# Reading a nanobody interface through single substitutions

The target is the RNA 2',3'-cyclic phosphodiesterase of Exiguobacterium: MSTHYFLALPIESAEFERIQREVLPYYSYHRIYRPDEFHVTLQFLGALDDDQVEAVREITKRVADETSPFTLTFQRLDHFGRSERPRVLTIVPEPEQALMTFVSELRGRLSEDIPALDRKPFVPHVTLAKKWDSGTIAPHVAPAFNIIEKIDAVVLYRINPGHKPAYEAIDVFPLARSEEESWRSRLKFLT

The binder is a nanobody that starts as: DVQLVESGGGLVQAGGSLRLSCAASGFILGLYTNYWGRQAPGKGREWVSGIGKRGHDEAYAKSVKGRFTISRDNAKNTLYLQMNNLKPEDTALYYCAREKSPNSPSVYWGQGTQVTVSS

Co-folded model of the target and the binder:
């Protein structure tokens, strides 16, 4: 059984969980994402051998080291598939040039070492639920929200189908910081 | 949902070694600065070691430098403390911790694991 991988921005926010809880009663899905599974997929990598995984690590580290942290703003529910029975329920970010530049650089370098990569356009989103079950969406008023997320790391995930959690973070790539030693000055205040 | 569970403590003779583990759940450990602290009987809690997000960015209290090694395994979402050449004064309840938010001095502490070093 081949192991599949993807690169993503982890999303750890109580507000995403709140929005999911508020809207899900009007929808019918087989797969409900857990709060610790929320993410923005940057690139699905598919099955990789060990040398390719190492190449992904090296490339991702290099691009992350060259990218400053940035902010994503999420204000809108969206979906993939039919409006009355959407395949995927999502929350989408407002346009952000820093994200698009980062993904373009990352994908460009990855494609040089992994030519079989999926070349679909990048459509940033956070999946709340997928695999429509039955019926159609119940009438409701979409919630209003304004979620601001600071992005300061990229994660390499391994997919373990049928397991919980289905996604395992196997590496973490912090974005660039000019003052890494600042956390050390805080050690004396931990008590 | 945020949990830190320490293990690997026990009774060991002076000069011996132990490896502590801290299993994290409900969050990705490598997205945060992580710490080990300890509390000896009758004393306040003190920091022991820390590791930054980049994994090679480590710090140690003077009393343990050269003897203890902090490490993190992102694939297992687990923090470790390798303790070598243990001394009776290392006897304490050992805690792992995660910063509550980036750049905050506030932390989430685990429940602790007891290390007892006999002379």
């Amino acid at each position: 059984m081949s192991t599949h991988y993807f690169l993503a921005l982890p999303i750890e926010s109580a507000e995403f969980e709140r929005i999911q809880r508020e809207v899900l009663p009007y929808y019918s899905y087989h797969r409900i994402y857990r709060p610790d599974e929320f993410h923005v997929t940057l690139q699905f990598l598919g099955a990789l051998d060990d040398d390719q995984v190492e190449a992904v690590r090296e490339i991702t580290k290099r691009v992350a080291d060259e990218t400053s942290p940035f902010t994503l703003t999420f204000q809108r529910l969206d979906h993939f598939g039919r409006s009355e029975r959407p395949r995927v329920l999502t929350i989408v970010p407002e346009p952000e040039q820093a994200l698009m530049t980062f993904v373009s650089e990352l994908r460009g370098r990855l494609s040089e070492d992994i030519p079989a990569l999926d070349r679909k356009p990048f459509v940033p989103h956070v999946t709340l639920a997928k695999k429509w079950d039955s019926g159609t969406i119940a009438p409701h008023v979409a919630p209003a929200f304004n979620i601001i997320e600071k992005i300061d790391a990229v994660v390499l995930y391994r997919i373990n189908p049928g397991h919980k959690p289905a996604y395992e973070a196997i590496d973490v790539f912090p974005l660039a910081r000019s003052e890494e030693e600042s956390w050390r000055s805080r050690l004396k205040f931990l008590t | 949902d945020v949990q830190l569970v320490e293990s690997g403590g026990g009774l060991v003779q002076a000069g011996g070694s132990l490896r502590l583990s801290c299993a994290a759940s409900g969050f990705i450990l490598g997205l945060y600065t992580n710490y080990w602290g300890r509390q000896a009987p009758g004393k306040g809690r003190e920091w022991v070691s820390g590791i930054g997000k980049r994994g090679h960015d480590e710090a140690y209290a003077k009393s343990v430098k050269g003897r203890f090694t902090i490490s993190r395994d992102n694939a297992k979402n687990t923090l470790y403390l390798q303790m070598n050449n243990l001394k009776p004064e290392d006897t304490a309840l050992y805690y792992c911790a995660r910063e509550k938010s980036p750049n905050s001095p506030s932390v989430y502490w685990g429940q602790g694991t007891q290390v007892t070093v006999s002379s």

Numbering is sequential along each chain and follows no antibody scheme. The site includes a target helix bearing W183, R184 and L187, met by binder residues from CDR1, CDR2 and the framework. Target strands offer P10, Y157 and A169 to CDR1, while nearby loops present the acidic E12 and D152.

Every structure and effect on binding here is computed by a predictive model, not measured.

## I28→L

Binder I28, in CDR1, rests against target Y157 and A169, and its backbone hydrogen-bonds to target E12. What happens when it becomes its isomer, leucine?

The substitution is predicted to diminish binding sharply, and I28 stays. The variant cannot be placed reliably on the target. Perhaps this surface, or the loop itself, depends on isoleucine's branching close to the backbone.

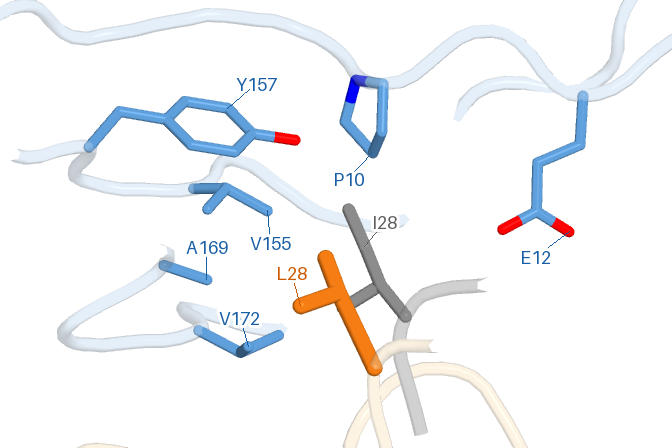
I28→L is shown with the old side chain gray, the new one orange and target residues, including E12, Y157 and A169, blue. Here and below, any dashes link polar atoms that lie close in one sampled model; some don't hold up in repeat predictions, and the text doesn't count them.

## T33→V

Binder T33, also in CDR1, lies against target W183. What comes of trading its hydroxyl for a methyl group?

Valine is superior by the score and joins the running best. It touches the same tryptophan, so the likely gain is a nonpolar surface of similar shape that better suits the indole ring.

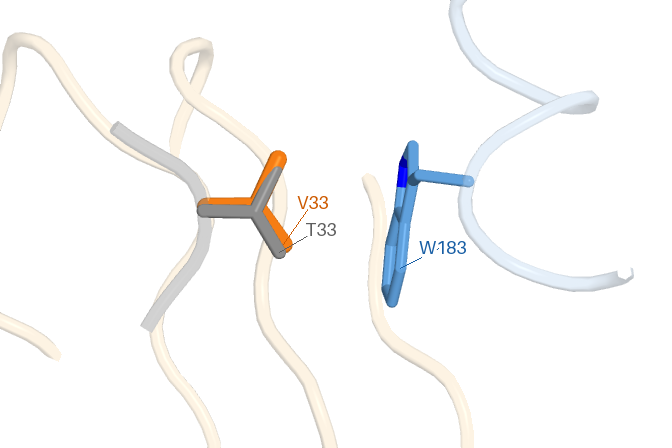
T33→V appears beside target W183.

## D57→H

In CDR2, binder D57 contacts target E180 and W183, hydrogen-bonds to W183 and forms a salt bridge with R184. How does histidine fare here?

It is far inferior by the score and is dropped. No dependable pose emerges. Histidine can hydrogen-bond but lacks a negative charge, which the pairing with R184 probably requires.

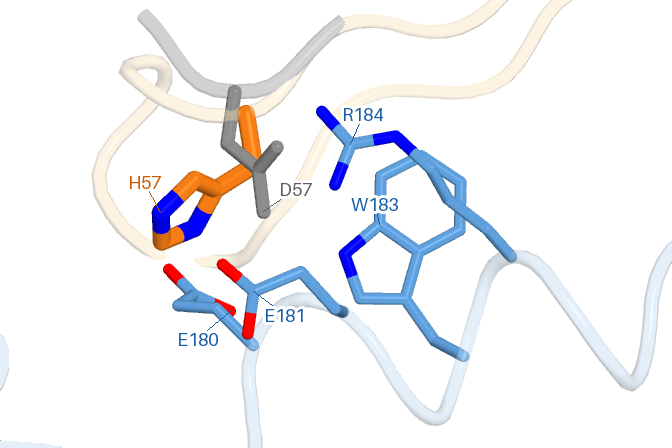
D57→H is laid onto the earlier pose, near target E180, W183 and R184.

## S104→D

Binder S104, in CDR3, only grazes target R186. Does an aspartate near that positive charge make a difference?

Predicted binding is essentially unchanged, so serine remains. Aspartate also just brushes R186 and forms no salt bridge. Elsewhere, binder W109 gains contact with target T191 and a hydrogen bond to its backbone, without evident benefit.

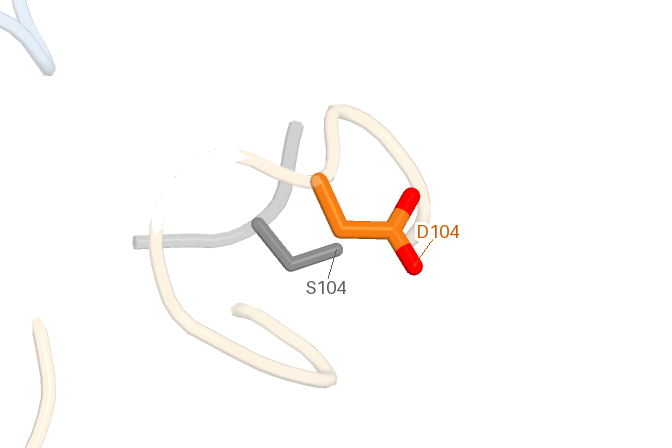
S104→D is shown with no target residue near enough to draw.

## N103→S

Next door, binder N103 lightly touches target K150, E179 and R186. What does shortening it to serine do?

The designs are about level by the score, and asparagine stays. Serine keeps only a faint contact with R186, suggesting that the other touches contribute little.

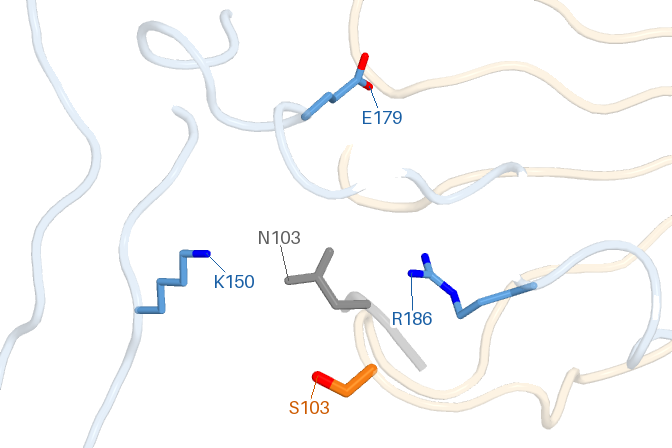
N103→S is shown with target K150, E179 and R186.

## K53→F

Binder K53, in CDR2, forms a salt bridge with target D152 and leans on P174, but sits near the like-charged R177. What follows if it becomes an uncharged phenylalanine?

This step is predicted to diminish binding greatly and is set aside. The model finds no trustworthy arrangement for the complex. Losing the salt bridge plausibly costs more than relief from R177 can repay.

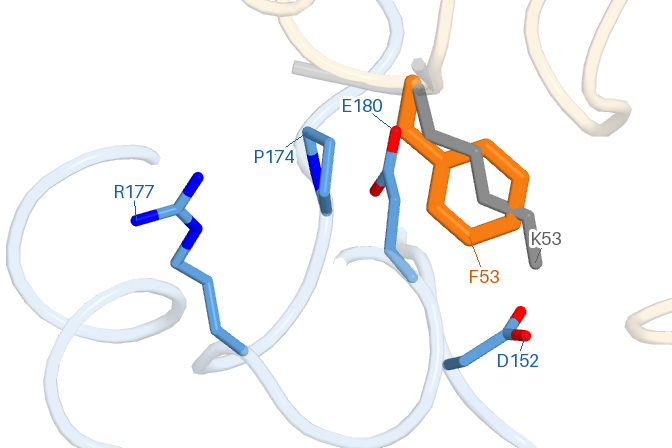
K53→F is shown among target D152, P174, R177 and E180.

## K53→R

And if that same lysine, paired with target D152 and resting on P174, becomes arginine?

Arginine is predicted to boost binding and is carried forward with V33. It keeps both interactions and adds a hydrogen bond to the backbone of D152, while the close approach to target R177 disappears. Its broad guanidinium group probably helps by engaging side chain and backbone together.

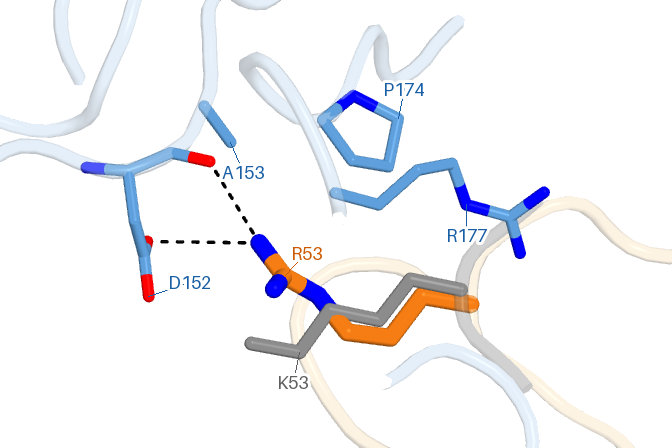
K53→R is shown with target D152, A153, P174 and R177.

## F27→N

Binder F27, in CDR1, makes only glancing contact with target E12. What is the effect of a small, polar asparagine?

The variant is far inferior by the score, so F27 is retained. No reliable complex is predicted, and the slight original contact does not explain the loss. The ring may support the shape of CDR1 from within the nanobody.

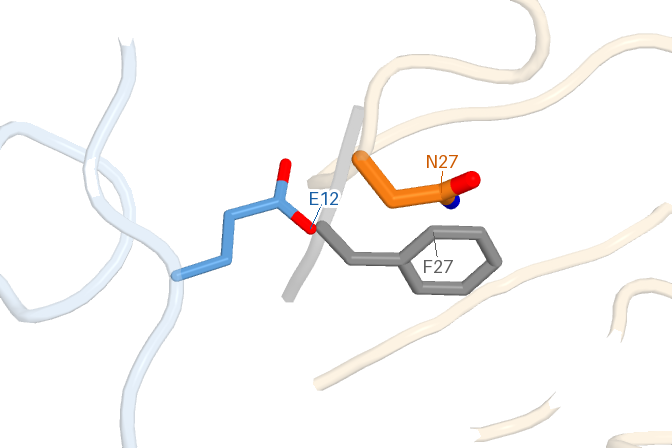
F27→N appears near target E12.

## N103→Y

In the running best, binder N103 just skims target R186. How does a large aromatic tyrosine compare?

Tyrosine is predicted to diminish binding steeply and is not kept. It hydrogen-bonds to target K150, and the backbones of binder P102 and S104 gain hydrogen bonds to R186. However, binder R53 loses its bond to the target D152 backbone, and binder A59 loses contact with target R184. The gains in CDR3 may come at the expense of CDR2.

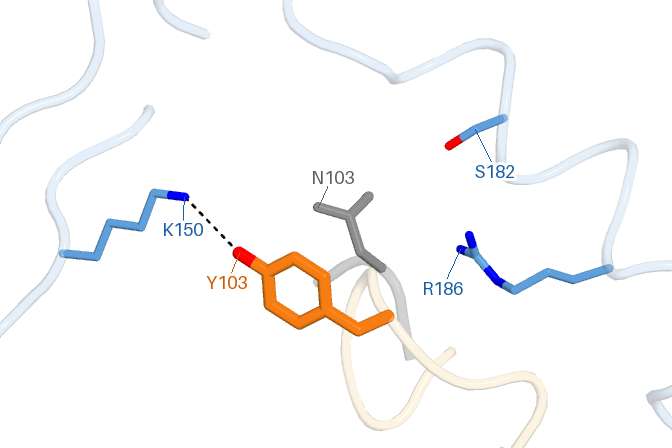
N103→Y is shown with target K150, S182 and R186.

## R54→G

Binder R54, in CDR2, forms a salt bridge with target D65, lies against P174 and hydrogen-bonds to the L175 backbone. What happens when glycine removes the side chain altogether?

Predicted binding hardly moves, and the running best keeps arginine. Glycine scarcely reaches P174, while binder N74 gains contact with target I170. That may compensate, or the arginine's bonds may be worth little more than the bonds to water they replace.

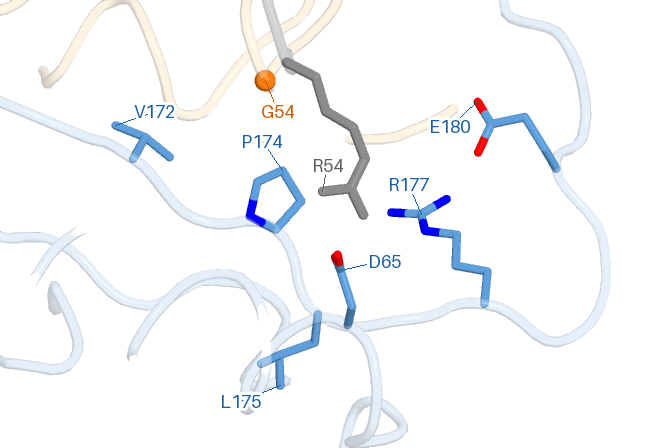
R54→G is shown with target residues including D65, P174 and L175.

## V33→W

Binder V33 sits against target W183. What if it becomes a tryptophan too?

By the score the result is far inferior, and valine stays. W33 contacts target E180, W183 and R186 and hydrogen-bonds to E180; binder W47 and V107 gain contacts with target W183 and L190, respectively. Yet binder Y35 and D57 both lose their hold on W183, including the D57 hydrogen bond. The bulky ring appears to displace more valuable neighbours.

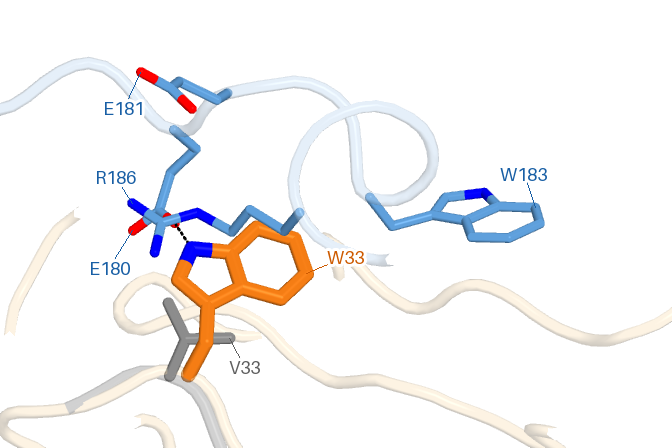
V33→W is shown with target E180, E181, W183 and R186.

## D57→R

Binder D57 still touches and hydrogen-bonds to target W183 and pairs with R184. What does reversing its charge with arginine do?

The reversal is predicted to diminish binding severely, so aspartate remains. The variant has no convincing placement, and repulsion from R184 is plausible. Together with histidine, it suggests that this position needs a compact, negative side chain.

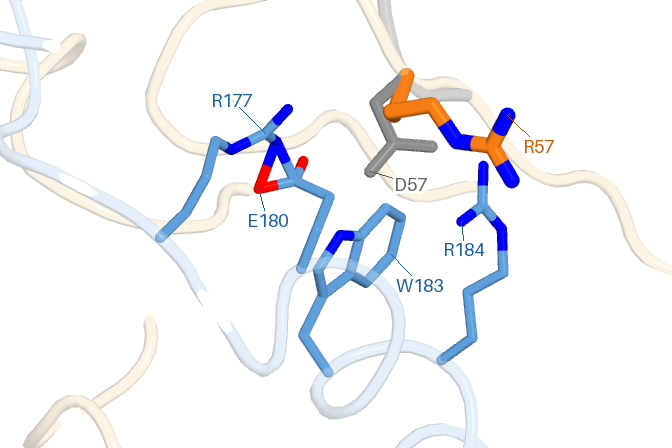
D57→R is laid onto the earlier pose, near target R177, E180, W183 and R184.

## Y32→R

Binder Y32, in CDR1, hydrogen-bonds to target E12. How does the design respond to arginine here?

This substitution is predicted to boost binding greatly and joins V33 and R53 in the running best. R32 forms a salt bridge with target D152, while E12 pairs with binder R98 and loses its bond to the binder I28 backbone. Binder W47 also gains contact with target L190, and binder R54 with target E180. The likely benefit is that E12 gains a positive partner while D152 is engaged more fully.

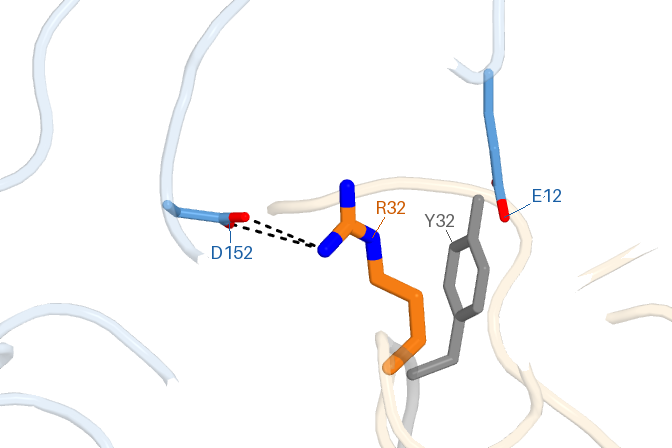
Y32→R is shown with target E12 and D152.

## N103→W

Binder N103 now has no consistent contact with the target. What does tryptophan change?

The variant is comparable by the score and is not adopted. W103 and binder P102 settle against target K150, while binder R54 loses its contact and salt bridge with target E180, perhaps an even trade. Bulk alone therefore seems not to explain the tyrosine result, although that step starts from a different design.

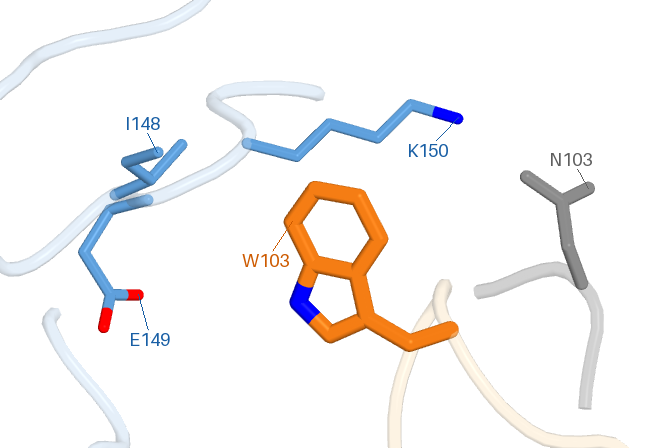
N103→W is shown with the old binder laid onto the new pose, near target I148, E149 and K150.

## P102→R

Binder P102, in CDR3, sits at the very edge of contact with target D152. What comes of another arginine near this aspartate?

Predicted binding stays about the same, and proline is kept. R102 forms a salt bridge with D152 but also lies against the positive target K150, and binder V107 loses contact with target L190. These effects may cancel.

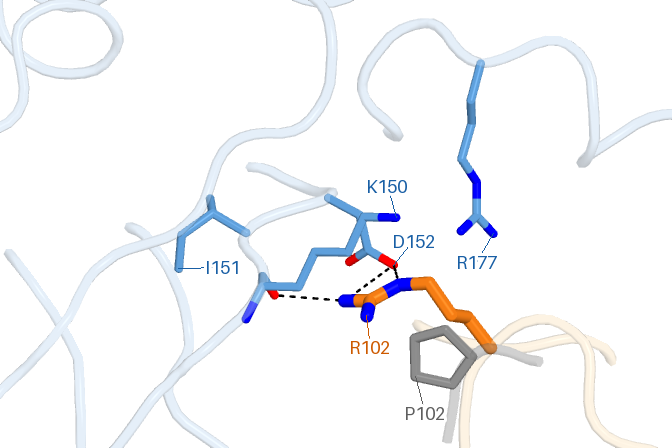
P102→R is shown with target K150, I151, D152 and R177.

## What this target wants from a binder

The best design overall carries Y32→R, T33→V and K53→R. It is far superior to the start by the score, and its interface is modelled with confidence.

Its sequence is: DVQLVESGGGLVQAGGSLRLSCAASGFILGLRVNYWGRQAPGKGREWVSGIGRRGHDEAYAKSVKGRFTISRDNAKNTLYLQMNNLKPEDTALYYCAREKSPNSPSVYWGQGTQVTVSS

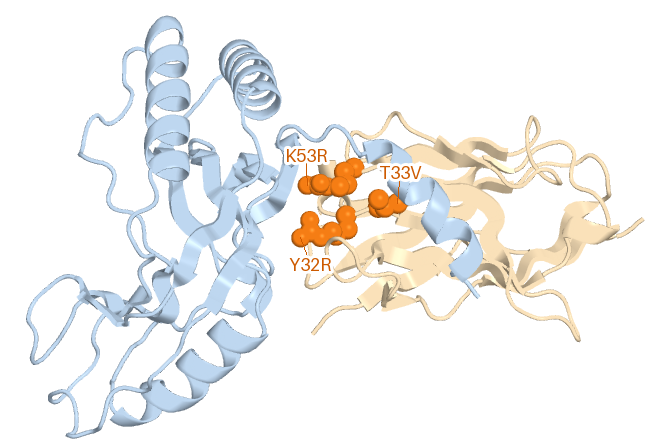
The final complex shows the target pale blue, the binder pale orange and side chains that differ from the start as orange spheres.

The predictions favor arginines at binder positions 32 and 53 facing target D152, with binder R98 meeting target E12. At the target helix, they favor a small nonpolar residue at binder 33 against W183, leaving room for binder Y35, and an aspartate at binder 57 for W183 and R184. Binder Y35 and W47 cover target L187 and L190 in the model, though neither is varied. In CDR1, the predictions favor keeping the aromatic F27 and the particular shape of I28.

They disfavor removing the charge at binder 53 or 57, crowding position 33 and placing tyrosine at 103. The other substitutions at binder 102 to 104 make little difference, as does removing the R54 side chain. Added contacts seem to help only when the valuable ones around target D152 and W183 survive.